Mutating a minibinder against a Nudix hydrolase domain-containing protein from Balneolaceae

Target sequence: MRMRKRRETVLIKKRIKRPIRRARTIKRIDVTQLTAAGGVLYRPADDELLVLLIFRNGVWDLPKGKAEKDESVEECAAREVAEEAGIPEPVIETFLCSTYHEYDMNGKRYGKTTHWYSMREATVSEMQPQREEGITKVEWTSLHEAINKTGYENLKTVLIAFAGVTEDRAGG

Starting binder sequence: SREERIKEVLEELKEILEENFSDEERQEELLELLRAILKGNLIMGPSMPRILYRFFKDKPEVFKEVMEILKRFFE

The two are predicted to dock like this:
Amino acid sequence: MRMRKRRETVLIKKRIKRPIRRARTIKRIDVTQLTAAGGVLYRPADDELLVLLIFRNGVWDLPKGKAEKDESVEECAAREVAEEAGIPEPVIETFLCSTYHEYDMNGKRYGKTTHWYSMREATVSEMQPQREEGITKVEWTSLHEAINKTGYENLKTVLIAFAGVTEDRAGG
Amino acid sequence: SREERIKEVLEELKEILEENFSDEERQEELLELLRAILKGNLIMGPSMPRILYRFFKDKPEVFKEVMEILKRFFE
């Protein structure tokens, strides 16, 4: 009795484990994995913090871009913020989080992991949006406004994580 | 399913937050963060426990309960 029930259980488990991964309706989706980095560049202003947003493709976004070969994610984050906002490379403070999302472009499926850092300005300078990359505005925005203004849900999450870190920095 | 599991865990987390916090904006921000973690859209790094702890600094036992729920979800 026990051996027969055990054999049926094992067969059921094997069926569930093995053929379902290959035989399910899961189509062969080639997901190209990309690594990006970016950041929350911030400055104090009176009783609040301002964060830098860029405007691209009709939405407010955080500055970020793809990592280059042999570039660390920290180097990528600082470089991309500098390039997209037209400023000297900012100083990395701390790692905040990583986000992941998938999207389609030109008939391909991409999975992008973005590593996010908090950053401070190395020096105060004028900003210039990187127009050749489709960025038409760069603005300092209060943190609370930025959380509600960004066009992407995963960026709201990054800004909320940043808010959690900065409660000590705002003099709390 | 995974989606059903996430929904069940989020409902449990929401109840914990409602019982222990009165600030609805703080509750919504924390739930958004927890949802992103559970869905895999936000990857927990070394700073994430510290970030989460700040939402619970006056309530360390609630923080421990939330962290145990997350730990069990990801086992």

All structures here are computed rather than measured, as is every verdict on whether a mutation helps, harms or preserves binding.

1. The binder's E32, in its second helix, rests against target I160 and lies near target E153. Where does E to I at position 32 stand relative to the starting design in predicted binding? Far ahead. I32 keeps the contact with I160 as the binder settles into an adjusted position. The mutation probably helps by removing repulsion between two negative charges and giving I160 a fully nonpolar partner. This variant becomes the parent sequence.

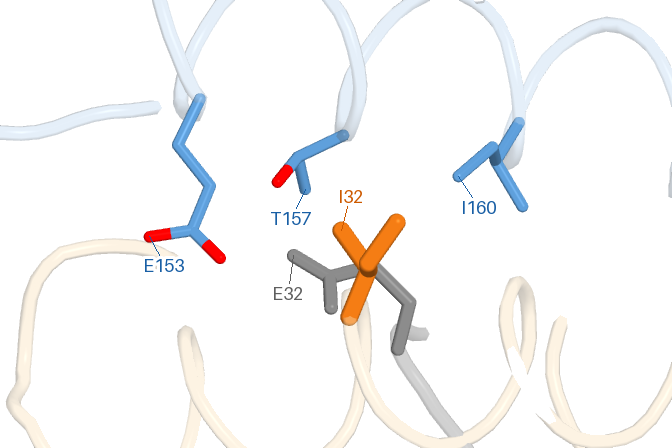
E to I at binder position 32, with the old side chain in gray, the new one in orange and target residues E153, T157 and I160 in blue. Dashes in these pictures mark polar contacts in a single prediction; the description keeps to bonds found in a majority of the models.

2. In the binder, R54 of the third helix touches target G164 and V165 and hydrogen-bonds to the V165 backbone. Of two loop residues, K57 forms a salt bridge with target D168 and S22 has no regular partner. Do S to Y at position 22, R to M at position 54 and K to H at position 57 together strengthen, weaken or preserve binding? They preserve it, by this prediction. M54 lies against target G164 and D168, while Y22 and H57 make no lasting contact. The lost polar interactions seem dispensable, although a new hydrogen bond from binder N41 to the target's Y100 backbone may compensate. The parent sequence stays.

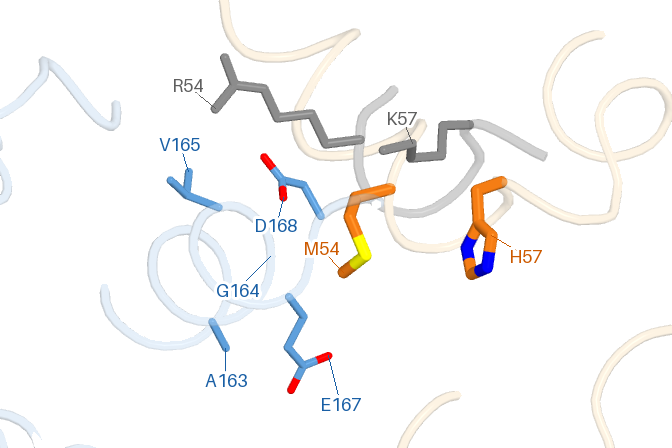
R to M at position 54 and K to H at position 57, with target G164, V165 and D168.

3. Binder I32 touches target I160, F55 in the third helix touches target G164, and loop residue D23 has no stable contact. Is a variant with D to L at position 23, I to N at position 32 and F to D at position 55 affinity-enhancing, affinity-reducing or neutral? Strongly affinity-reducing, as predicted, and it is dropped. No reliable bound arrangement emerges. Making two nonpolar contact residues polar is a plausible cause, but the three mutations cannot be judged separately.

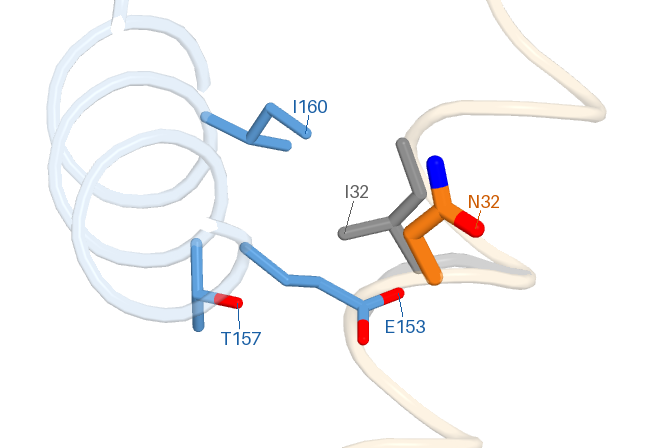
I to N at position 32, overlaid on the parent's pose, with target E153, T157 and I160.

4. Binder F56 sits in a loop without consistently touching the target. How does F to M at position 56 affect the bound state? Its predicted stability is essentially unaltered. M56 also stays clear of the target. As the binder moves, I32 gains target T157 and a few contacts are lost, including the hydrogen bond from binder S47 to the target's L96 backbone. These changes may offset one another, and the parent sequence is retained.

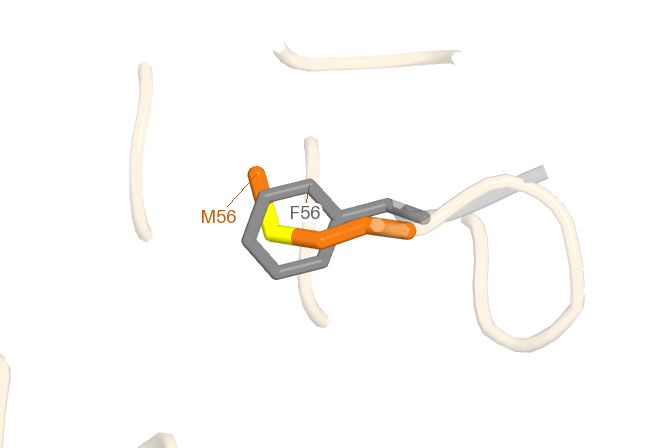
F to M at position 56, with the old binder overlaid on the new pose and no target residue near enough to draw.

5. Binder A36, in the second helix, sits against target T157. Where does A to Q at position 36 stand relative to the parent sequence? Behind it in predicted binding, so it is not kept. Q36 touches target T157 and E153 and even hydrogen-bonds to E153, but the binder is displaced. The likely cost is fitting a longer side chain into a space suited to alanine.

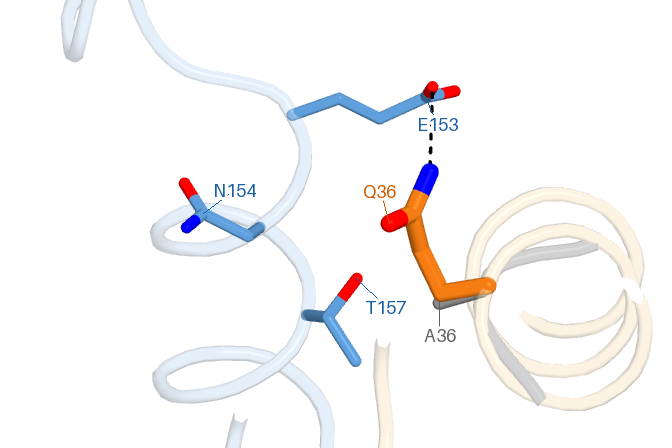
A to Q at position 36, with target E153, N154 and T157.

6. Binder E25, in the second helix, hydrogen-bonds to target H144, loop residue N41 pairs its backbone with that of target Y100, and terminal E75 has no regular partner. Do E to S at position 25, N to L at position 41 and E to L at position 75 strengthen, weaken or preserve binding? They weaken it greatly, by this prediction, and are discarded. S25 loses H144, L41 keeps the backbone pairing, and L75 remains unengaged. Binder S47 and I51 lose their contacts with target L96 and V165, respectively, while I43 gains target T99. Losing the polar side chains at 25 and 41 could matter, but neither is isolated here.

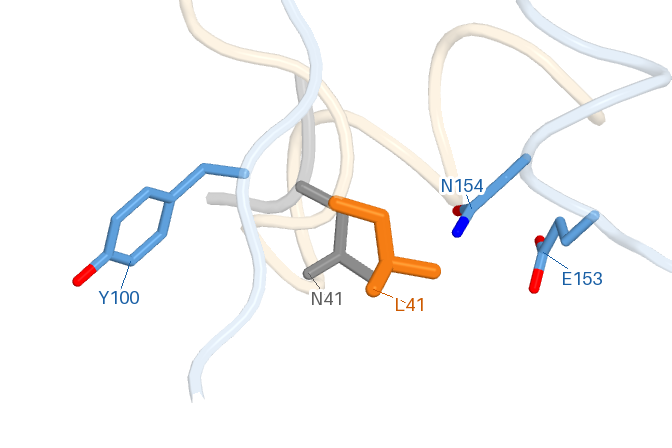
N to L at position 41, with target Y100, E153 and N154.

7. Binder E25 hydrogen-bonds to target H144 in the parent sequence. Is E to Y at position 25 affinity-enhancing, affinity-reducing or neutral? Neutral in the prediction, so E25 stays. Y25 leans against H144, suggesting that contact from an aromatic ring can stand in for the hydrogen bond.

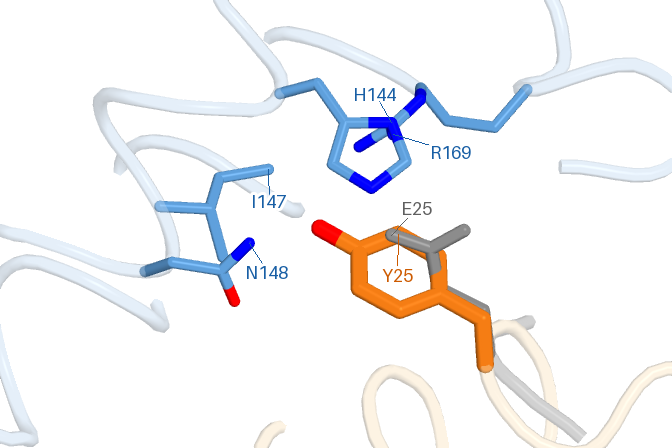
E to Y at position 25, with target H144, I147 and N148.

8. Binder L42, in the loop between the second and third helices, touches C97 on a target strand. How does L to F at position 42 affect the bound state? It is predicted to be strongly destabilised, and the mutation is rejected. F42 still reaches C97, but binder L33 loses target T157, and binder S47 and I51 both lose target L96. The larger, rigid ring probably pushes neighbouring parts of the interface out of place.

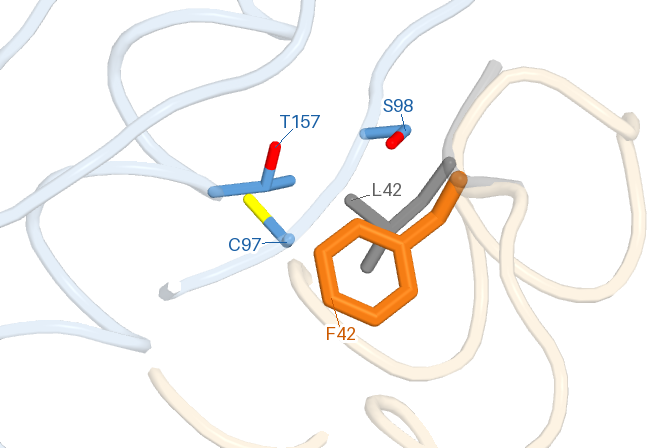
L to F at position 42, with target C97, S98 and T157.

9. The parent sequence still has A36 against target T157. Where does A to L at position 36 stand relative to it? Far behind in predicted binding, and alanine remains. The model finds no dependable placement for this binder. Since polar glutamine and nonpolar leucine both do harm, size is the likely problem.

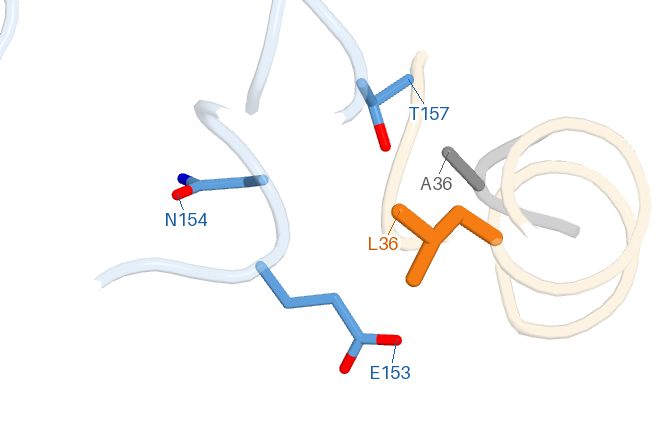
A to L at position 36, with target E153, N154 and T157.

10. Binder L42 touches target C97, while R26 in the second helix and terminal E75 have no stable partners in the parent sequence. Do R to Y at position 26, L to M at position 42 and E to D at position 75 strengthen, weaken or preserve binding? They weaken it, by this prediction, and none is kept. Y26 reaches target G172, M42 touches target C97 and T157, and D75 stays free. Binder S47 loses its hydrogen bond to target L96. A preference for leucine's shape would fit both substitutions at 42, but the other mutations may contribute.

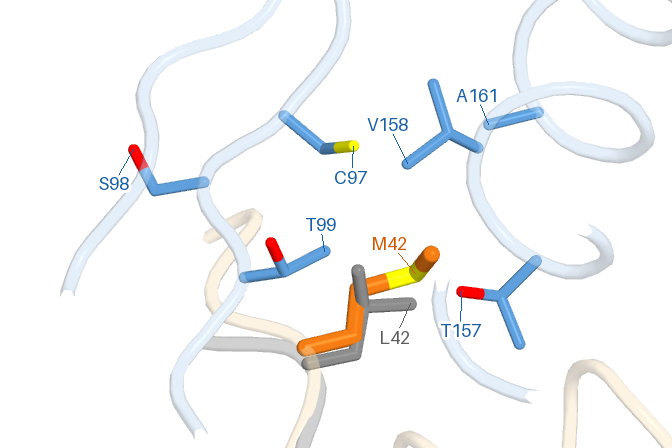
L to M at position 42, with target C97, T157 and A161.

11. Binder R2, in the first helix, has no lasting contact with the target. Is R to W at position 2 affinity-enhancing, affinity-reducing or neutral? It is predicted to be neutral, leaving the parent sequence in place. The binder shifts, but W2 finds no partner either, so its large ring apparently adds nothing to the interface.

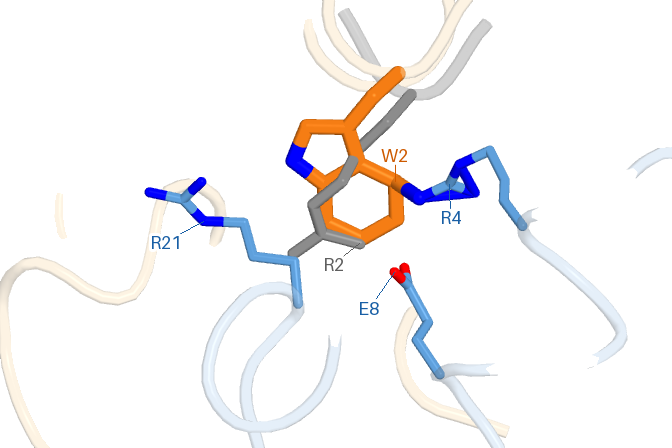
R to W at position 2, with target R4, E8 and R21.

12. Binder E75 ends the chain and does not regularly meet the target. How does E to Y at position 75 affect the bound state? It is about as stable as before in the prediction, and the mutation is not adopted. Y75 is equally unengaged. This tolerance hints that the losses in variants 6 and 10 arose at other positions.

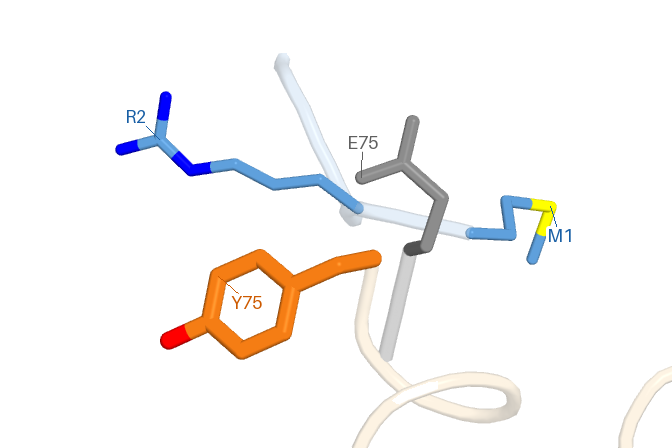
E to Y at position 75, with target M1 and R2.

13. Binder E29, in the second helix, lies against target I160. Where does E to Y at position 29 stand relative to the parent sequence? Ahead in predicted binding. Y29 touches both target I147 and I160, and after some repositioning binder N41 gains a hydrogen bond to the target's Y100 backbone. An aromatic ring probably covers the two isoleucines better than a charged side chain can. This variant, carrying Y29 and I32, becomes the parent sequence.

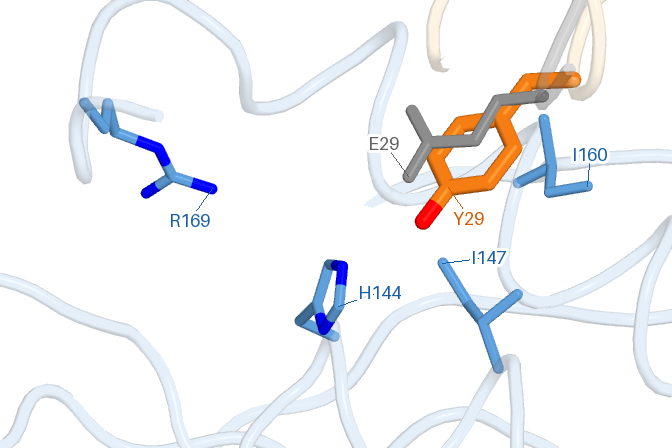
E to Y at position 29, with target H144, I147 and I160.

14. Binder G40, in the loop after the second helix, only grazes target Y100. Does G to F at position 40 strengthen, weaken or preserve binding? It weakens it, by this prediction, so glycine stays. F40 rests against Y100, and binder Y29 gains a hydrogen bond to target H144. These contacts do not explain the loss. The loop may need a backbone conformation that glycine adopts more easily.

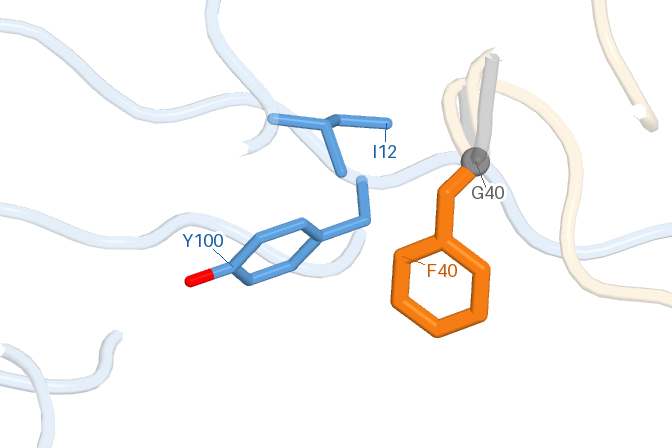
G to F at position 40, with target I12 and Y100.

15. Binder F55 now covers target I160 and G164. Is F to Y at position 55 affinity-enhancing, affinity-reducing or neutral? Neutral, as modelled, and the parent sequence is unchanged. Y55 keeps both contacts and adds hydrogen bonds to the backbones of those residues. The new bonds may merely repay the cost of taking the hydroxyl group out of water.

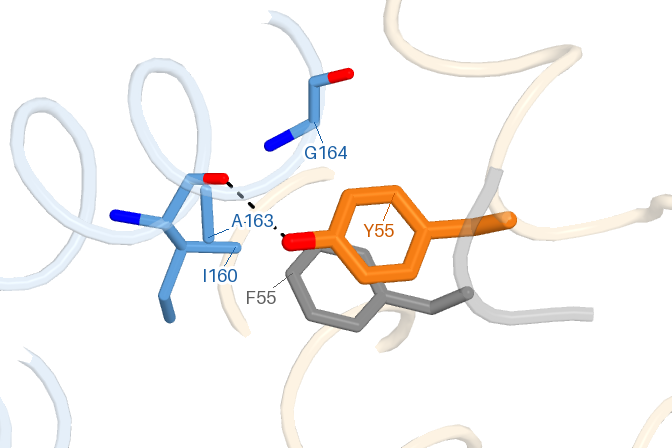
F to Y at position 55, with target I160, A163 and G164.

16. Binder loop residues F56 and D58 have no regular target partners, and F74, in the fourth helix, just brushes target P19. How do F to M at position 56, D to E at position 58 and F to L at position 74 affect the bound state? It is predicted to be stabilised, and all three are kept. The binder repositions, yet none of the new residues holds a contact with the target, so direct contacts do not explain the gain. M56 alone was neutral in an earlier parent sequence, but no single mutation can be credited here.

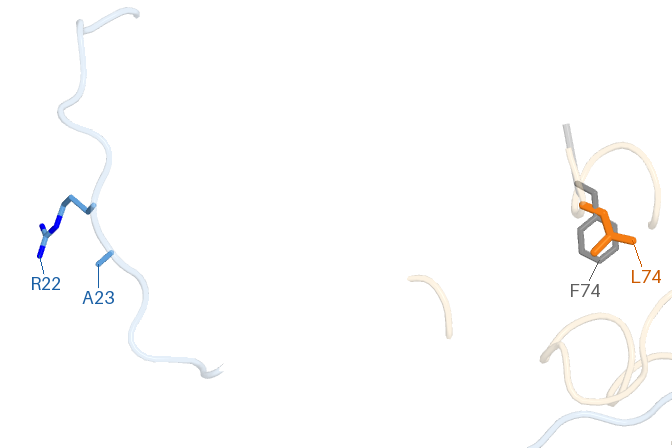
F to L at position 74, with target R22 and A23.

Variant 16 is the best design overall. It carries Y29, I32, M56, E58 and L74, has a confidently modelled interface, and is predicted to bind far better than the starting design.

Final binder sequence: SREERIKEVLEELKEILEENFSDEERQEYLLILLRAILKGNLIMGPSMPRILYRFMKEKPEVFKEVMEILKRFLE

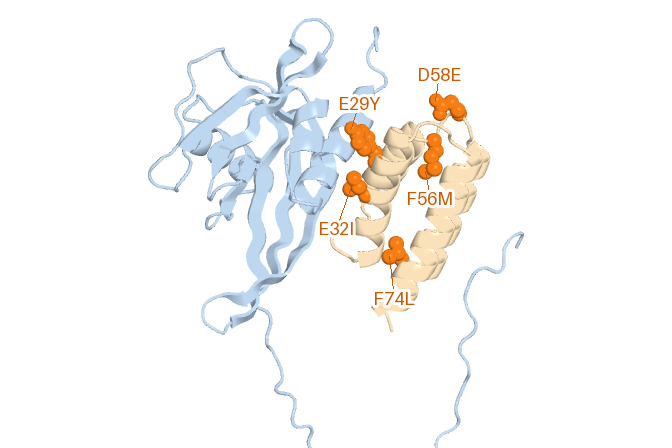
The final complex, with the target in pale blue, the binder in pale orange and the side chains that differ from the start as orange spheres.

Against this target, the predictions favor nonpolar cover for the helical surface around I160. The binder supplies it with aromatic Y29, which also reaches target I147, with aliphatic I32 and L33, which also meet target T157, and with F55, where tyrosine serves about equally well. Binder I51 extends this cover to target A161 and V165.

Along the target's strand, the favored design pairs the backbones of binder N41 and I43 with target Y100 and S98, hydrogen-bonds S47 to the target's L96 backbone, and places L42 against target C97. At the edges, binder E25 hydrogen-bonds to target H144 and R54 forms a salt bridge with target D168, though both appear replaceable.

The predictions favor keeping alanine at binder position 36, glycine at 40 and leucine at 42, where added bulk is costly even when it makes new contacts. They also argue against a negative charge at 32, beside target E153, and, less certainly, against making 32 and 55 polar together.